Varying a nanobody against 4a-hydroxytetrahydrobiopterin dehydratase

The surface this nanobody covers on 4a-hydroxytetrahydrobiopterin dehydratase from Paraperlucidibaca is mostly helical. One stretch presents charged side chains and a tryptophan, while another, near the end of the chain, presents a glutamine, two threonines and a second tryptophan. Every structure and outcome here is a computer's prediction, and none comes from a laboratory.

Target sequence: MNTLWPQWQTRDDGLHIAMGFANFDAVQGFVTELMAWAQRNDHHPEVSFGYAQATVRWFSHDAGAITERDQRAARATQQLMTTWGATVS

Starting nanobody: QVQLVESGGGLVRTGGSLRLSCAASGSVSSYWDRKWYRQAPGLQREWIATINKRGREFYASSVEGRFTGSRENEETVYLYLNNLEPEDTAVYYCEVYVNVAFPDYWGQGTQVTVSS

Structure prediction before any mutation:
């Protein structure tokens, strides 16, 4: 709900999570909504995705660090993951 | 603006079944996600099921095949809990999720207790 999942990996270049999906329709739904969130909030992730998987990285380049904007974005990412049935990898 | 009331919890034996209900009041839409979570004492709240804005149903692996969601109408969804195990003991919560720009709406939860 308001807690980041333990599967988020903290690295020097940001908060990372990897996930799988049932099919590409779910990947498309997730990525589409994540891009909409990014535009609305003026905070943008690095996203890689394929037929049934995705990875997301959040980092604050202006700060050169992980900030609260990244943590809020990670919580939003979690919401979208449950909307589209993503399974953490 | 939206209030959710979960009900249908109770005490059941291992292998038993329950039907949980999530009734929303206020302006709600079937185009909004309806999600189920549970929380056992001392653990993080765990996502278990979603009926999303496109009517697609998703389940966490821990409950897949045993739990089934259904929508009765715009306001009310059910979660059928079958073949219950003691590890399913938790408070079960319903959530309405509109999108990332709006607040999440949650109920107070309903207790499910599964005895050996």
């Amino acid at each position: 709900m308001n807690t980041l999942w333990p599967q988020w990996q903290t690295r020097d270049d940001g908060l990372h999570i990897a996930m799988g999906f049932a099919n590409f329709d779910a990947v498309q739904g997730f990525v589409t909504e994540l891009m909409a969130w990014a535009q609305r909030n003026d905070h943008h992730p690095e996203v890689s995705f394929g037929y049934a998987q995705a990875t997301v990285r959040w980092f604050s380049h202006d700060a050169g660090a992980i900030t609260e904007r990244d943590q809020r974005a990670a919580r939003a990412t979690q919401q979208l993951m449950t909307t589209w049935g993503a399974t953490v990898s | 603006q939206v209030q959710l009331v979960e009900s249908g919890g109770g005490l059941v034996r291992t292998g038993g079944s329950l039907r949980l209900s999530c009734a929303a009041s206020g302006s709600v839409s079937s185009y909004w996600d309806r999600k189920w979570y549970r929380q056992a004492p001392g653990l993080q709240r765990e996502w278990i099921a979603t009926i999303n804005k496109r009517g697609r149903e998703f389940y966490a692996s821990s409950v897949e095949g045993r739990f089934t969601g259904s929508r009765e109408n715009e306001e009310t969804v059910y979660l059928y809990l079958n073949n219950l195990e003691p590890e399913d003991t938790a408070v079960y919560y319903c959530e309405v999720y509109v999108n990332v720009a709006f607040p999440d709406y949650w109920g107070q939860g309903t207790q499910v207790t599964v005895s050996s």

Residues are numbered sequentially along each chain, without an antibody numbering scheme. In the starting model, the binder's CDR1 and CDR2 gather around the target's Thr82, Thr83 and Trp84, CDR3 reaches Trp37, Arg40 and Gln79, and the framework touches Met1. Each mutant is made from the current lead, initially this design, and compared with it.

N99F, in CDR3, is predicted to bind much worse. The binder's Asn99 has no stable contact with the target, and with phenylalanine there the nanobody cannot be placed reliably. The contacts do not explain the loss.

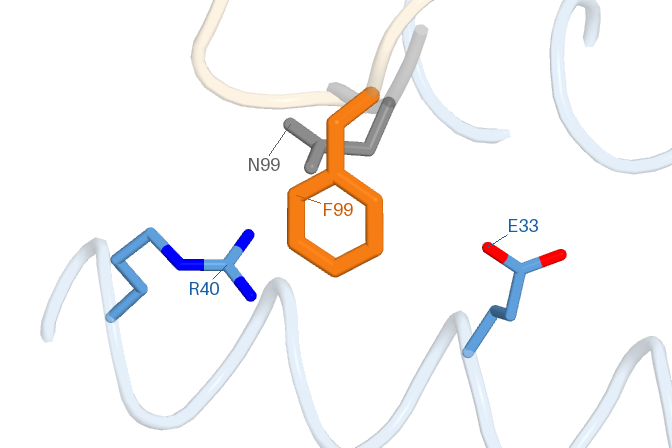
N99F overlaid on the lead's pose, with the old side chain gray, the new one orange, and the target's Glu33 and Arg40 blue. Throughout, dashed lines are the polar contacts of just the one model drawn; the discussion ignores those that don't recur across predictions.

With K35R/Y97L/A101S, the modelled interface deteriorates sharply. In the lead, Lys35 of CDR1 hydrogen bonds to the target's Gln79, Thr82 and Thr83, while Tyr97 and Ala101 of CDR3 rest against Gln79 and Arg40, respectively. No dependable pose remains. Arginine's broader tip may not fit the lysine's network, but three simultaneous changes leave the cause open.

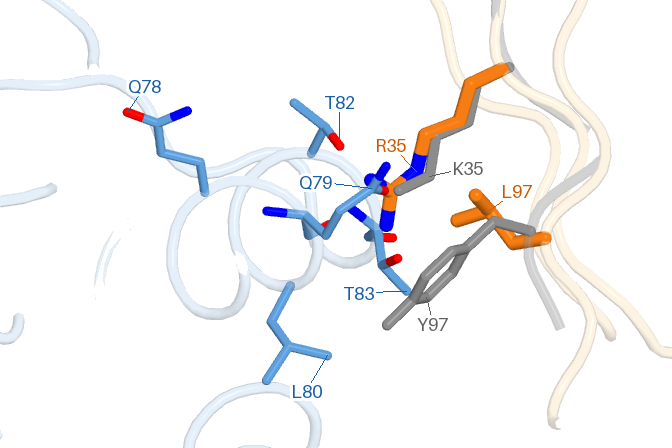
K35R and Y97L overlaid on the lead's pose, near the target's Gln79, Thr82 and Thr83.

W32E comes out far behind in the prediction. The binder's Trp32, in CDR1, makes no lasting target contact, yet glutamate leaves the docking uncertain. The large ring may support the loop's own shape, a role that contacts with the target would not reveal.

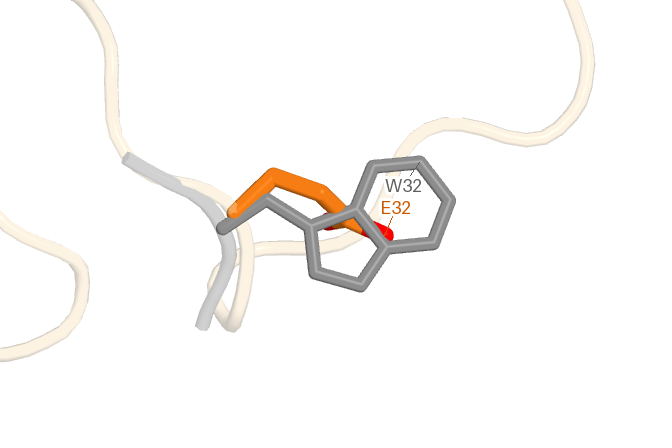
W32E overlaid on the lead's pose, with no target residue close enough to draw.

Predicted affinity is much lower for E95H. Glu95, at the base of CDR3, hydrogen bonds to the target's Gln79, and the mutant has no convincing pose. Histidine can also form hydrogen bonds, but perhaps lacks the reach or charge needed here.

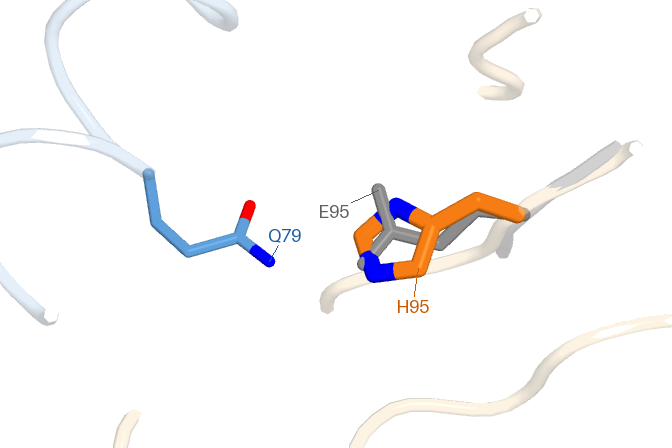
E95H overlaid on the lead's pose, beside the target's Gln79.

K53Y/Y97F/D104S is predicted to weaken binding greatly. Lys53 of CDR2 forms a salt bridge with the target's Glu33, while Tyr97 and Asp104 of CDR3 meet Gln79 through packing and a hydrogen bond. The mutant's placement is unreliable. Tyrosine cannot replace the charge pair, a plausible cause that is not tested alone.

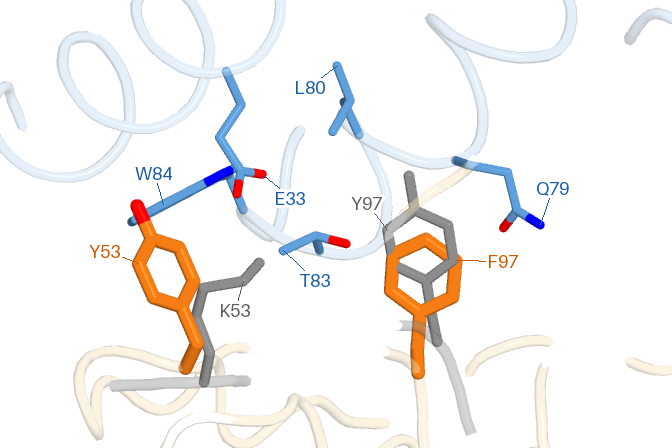
K53Y and Y97F, with the target's Glu33, Gln79 and Thr83.

N52R/Y97R/A101K is predicted to bind far worse. Asn52 of CDR2 hydrogen bonds to the backbone of the target's Thr83, and the two CDR3 residues lie against Gln79 and Arg40. With three long, positive side chains in their place, no clear pose emerges. Crowding or repulsion from Arg40 could contribute.

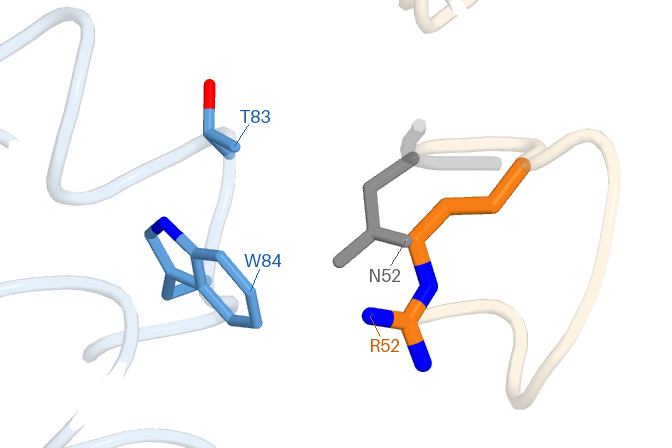
N52R overlaid on the lead's pose, near the target's Thr83 and Trp84.

With A101D, the modelled interface improves. Ala101 of CDR3 only leans on the target's Arg40, whereas aspartate forms a salt bridge with it. Giving a nearby charge an opposite partner probably explains the gain, and this mutant becomes the current lead.

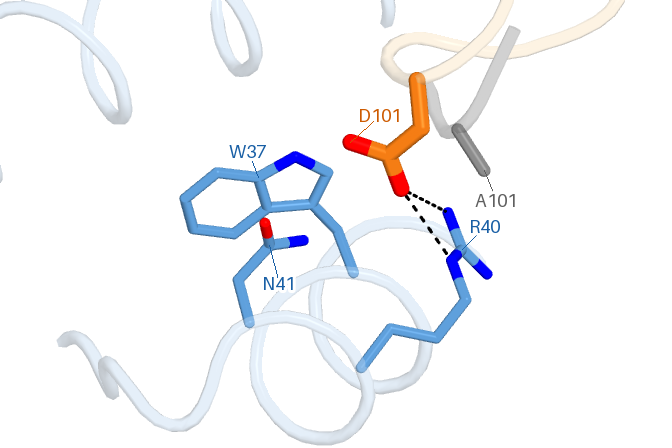
A101D, with the target's Trp37, Arg40 and Asn41.

For F58V, predicted affinity is far lower. Phe58 of CDR2 spreads across the target's Ala26, Trp84 and Gly85, and the valine mutant finds no trustworthy pose. Valine is also hydrophobic, but is probably too small to cover this patch.

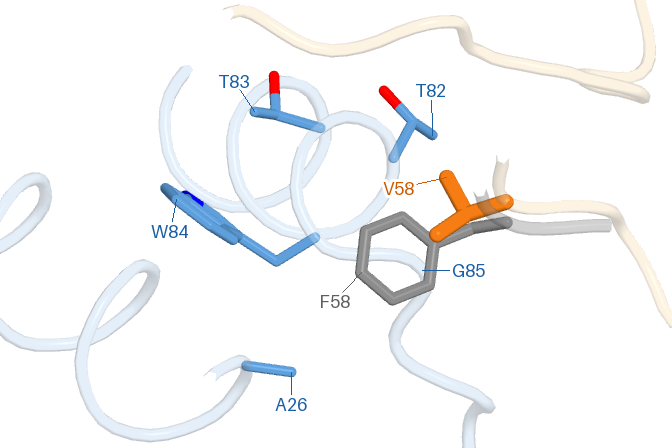
F58V, with the target's Ala26, Trp84 and Gly85.

D33A falls well behind in the prediction. The binder's Asp33, in CDR1, both touches and hydrogen bonds to the target's Thr83. Alanine has no polar group to supply that bond, which may be why the docking becomes uncertain.

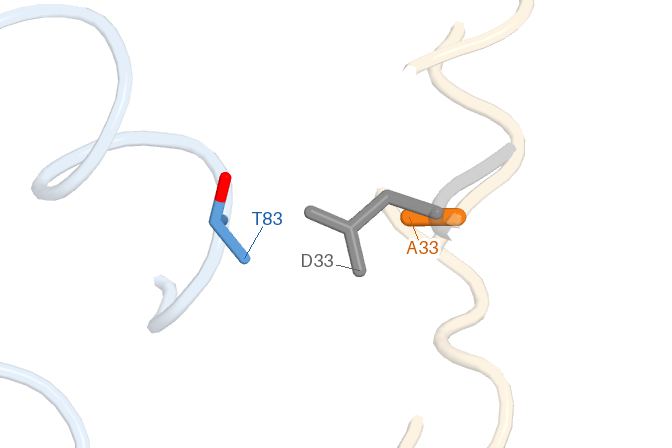
D33A, beside the target's Thr83.

R56D/F102L/D104S is predicted to strengthen binding. In CDR2, Arg56 gives up a salt bridge with the target's Asp25, and the new aspartate only grazes Trp84. In CDR3, position 102 has no consistent target contact before or after, and Ser104 merely brushes Gln79, to which Asp104 was hydrogen bonded. These contacts do not explain the gain, and no single mutation can take the credit. All three join A101D in the current lead.

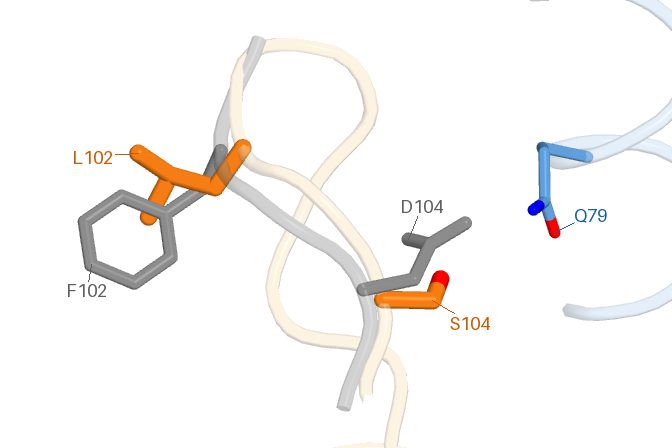
D104S and F102L, with the target's Gln79.

The modelled interface deteriorates severely with Y97L/V100Q/S104L, all in CDR3. Tyr97 lies against the target's Gln79, Ser104 hardly reaches it, and Val100 nestles among Trp37, Ala76 and Leu80. The mutant cannot be positioned with confidence. A polar glutamine may suit that hydrophobic patch poorly, though its effect is not isolated.

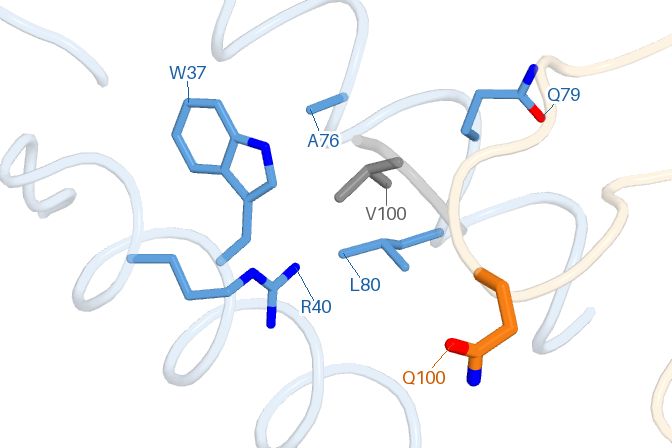
V100Q overlaid on the lead's pose, among the target's Trp37, Ala76 and Leu80.

D33Y is predicted to bind much worse. Replacing the CDR1 aspartate that bonds to the target's Thr83 again leaves no reliable pose. With both a smaller and a larger residue faring badly, the short carboxylate itself seems to matter.

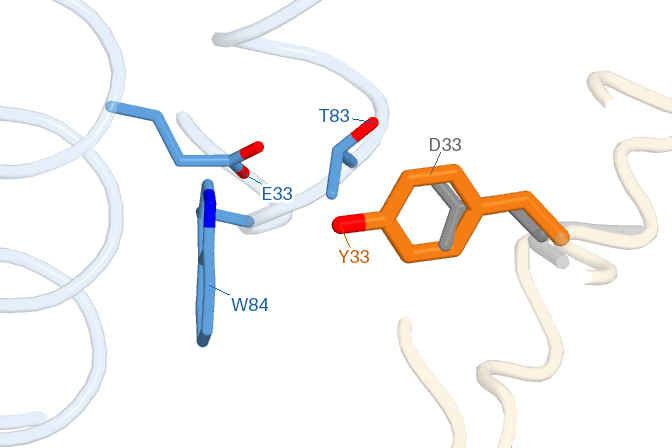
D33Y overlaid on the lead's pose, near the target's Glu33, Thr83 and Trp84.

T50D is predicted to weaken binding substantially. Thr50 of CDR2 hydrogen bonds to the backbone of the target's Thr82 and sits against Thr83, while the mutant has no settled pose. A threonine hydroxyl can donate a hydrogen bond to a backbone carbonyl, which charged aspartate cannot, a possible reason for the loss.

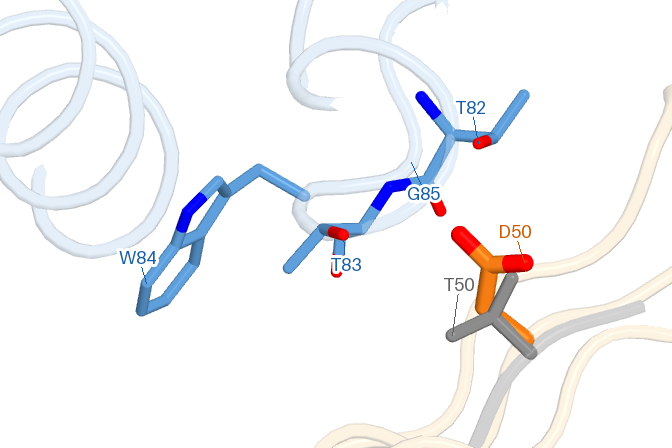
T50D overlaid on the lead's pose, near the target's Thr82 and Thr83.

T50I/F58Y/Y97I comes out behind in the prediction, and the nanobody docks differently. Ile50 touches the target's Thr83 and Trp84 but lacks threonine's bond to Thr82. The binder's ring at 58 keeps Trp84 but trades Ala26, Thr83 and Gly85 for Thr32 and Glu33, and position 97 moves from Gln79 to Thr83. Losing the hydroxyl at 50 might permit this shift, but any of the three mutations could contribute.

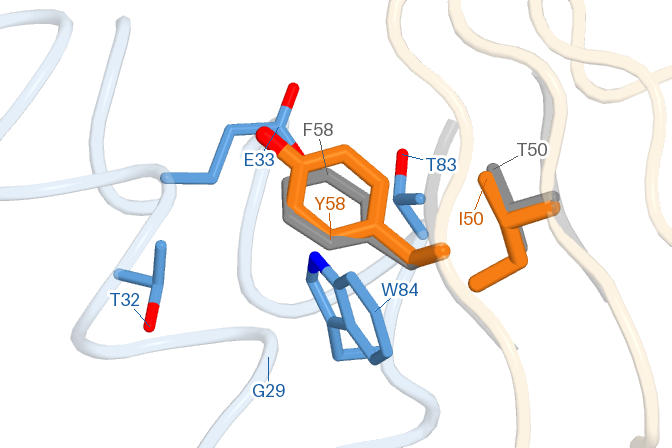
F58Y and T50I, with the old binder overlaid on the new pose, near the target's Thr32, Glu33, Thr83 and Trp84.

Y97Q/V100M/S104W has a much lower predicted affinity. Locally, these CDR3 changes look reasonable: Gln97 hydrogen bonds to the target's Gln79, Trp104 leans on it, and Met100 keeps valine's contacts with Trp37, Ala76 and Leu80. However, the binder's Asp33 and Asn52 no longer pack against Thr83. New contacts in one loop may come at the expense of the fit of the others.

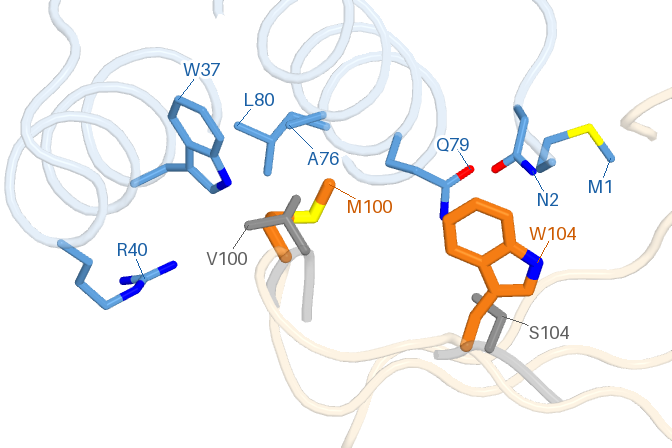
V100M and S104W, with the target's Trp37, Ala76, Gln79 and Leu80.

With E95T, the modelled interface deteriorates markedly. The CDR3 glutamate that bonds to the target's Gln79 is gone, and no credible pose is found. Threonine, like histidine, is shorter and lacks the negative charge, suggesting that reach, charge or both matter.

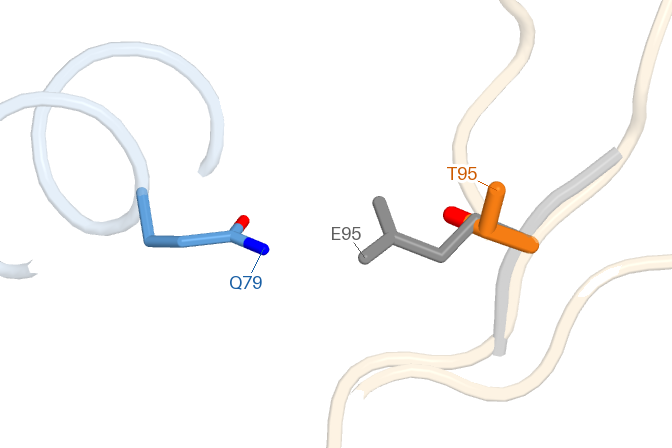
E95T overlaid on the lead's pose, beside the target's Gln79.

Y97T is predicted to bind better. Where the CDR3 tyrosine pressed against the target's Gln79, threonine scarcely touches it, and the binder's Val100 gains a contact with Gln79. Removing the ring may let the loop settle closer. The earlier substitutions at 97 all came with other mutations, so they cannot show whether threonine is special. Y97T is carried into the current lead.

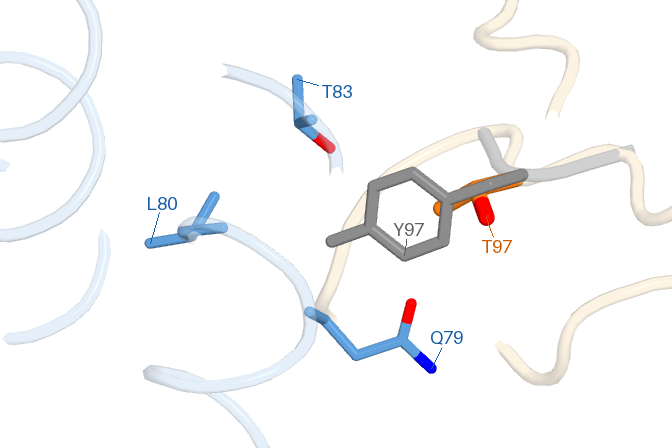
Y97T, with the target's Gln79, Leu80 and Thr83.

D33G lands far behind in the prediction. Glycine loses the CDR1 aspartate's hydrogen bond and packing with the target's Thr83. The binder's Thr97 gains a hydrogen bond to Gln79, which apparently does not compensate. As with alanine and tyrosine, the missing carboxylate is a likely cause.

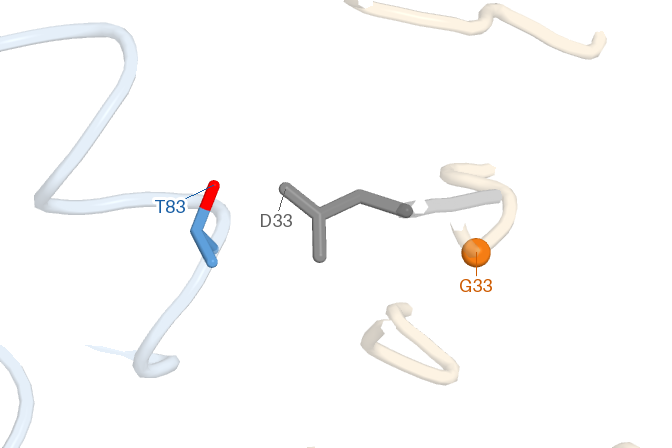
D33G, beside the target's Thr83.

K35S/F58L/D101Y is predicted to bind far worse. It alters all three CDRs, replacing Lys35, which bonds to the target's Gln79, Thr82 and Thr83; Phe58, which covers Ala26, Trp84 and Gly85; and Asp101, which in the lead pairs with Arg40 and hydrogen bonds to Trp37 and Asn41. No dependable pose survives, and the loss cannot be assigned to one mutation.

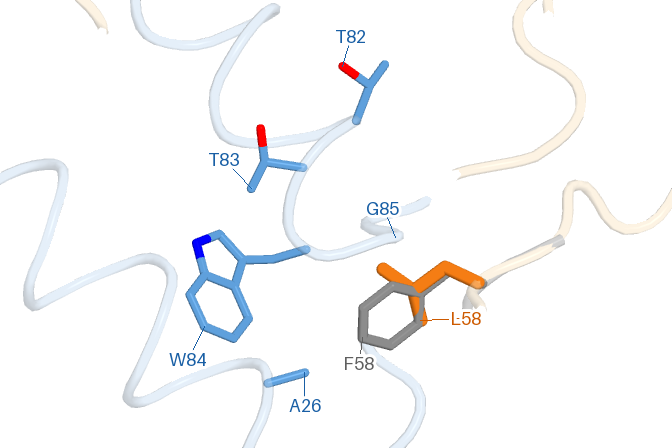
F58L overlaid on the lead's pose, near the target's Ala26, Trp84 and Gly85.

The best design overall carries R56D/Y97T/A101D/F102L/D104S. It is predicted to bind far better than the starting nanobody, although confidence in its modelled interface is only moderate.

Final nanobody: QVQLVESGGGLVRTGGSLRLSCAASGSVSSYWDRKWYRQAPGLQREWIATINKRGDEFYASSVEGRFTGSRENEETVYLYLNNLEPEDTAVYYCEVTVNVDLPSYWGQGTQVTVSS

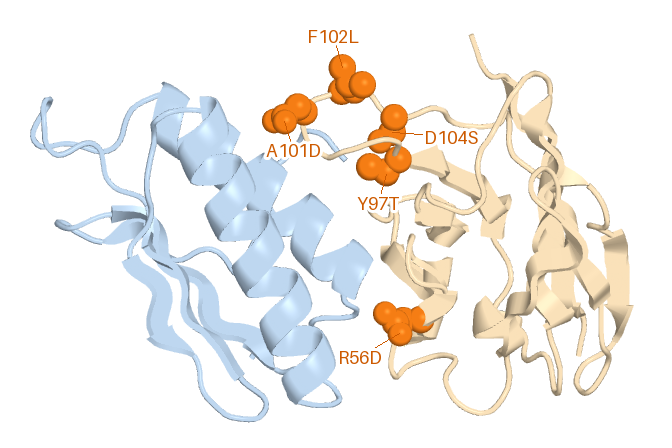
The final complex, with the target pale blue, the binder pale orange, and side chains that differ from the start as orange spheres.

Against this target, the predictions favor a polar network around Gln79, Thr82 and Thr83, supplied by the binder's Asp33, Lys35, Thr50 and Asn52. They favor a broad aromatic ring at binder position 58 over the target's Trp84, and a hydrophobic residue such as Val100 against Trp37, Ala76 and Leu80. Opposite charges border these contacts: the binder's Asp101 meets Arg40, Lys53 meets Glu33, and Arg54 meets Asp25 in the final model. At binder position 97, threonine is preferred to tyrosine. The evidence is clearest for positions 33, 50, 58, 97 and 101, each changed alone.

The predictions disfavor replacing the binder's Asp33, shrinking Phe58, charging Thr50, or adding bulk to CDR3 at the cost of contact with the target's Thr83. They also favor keeping the binder's Trp32, Glu95 and Asn99, although none has a steady target contact in the final model.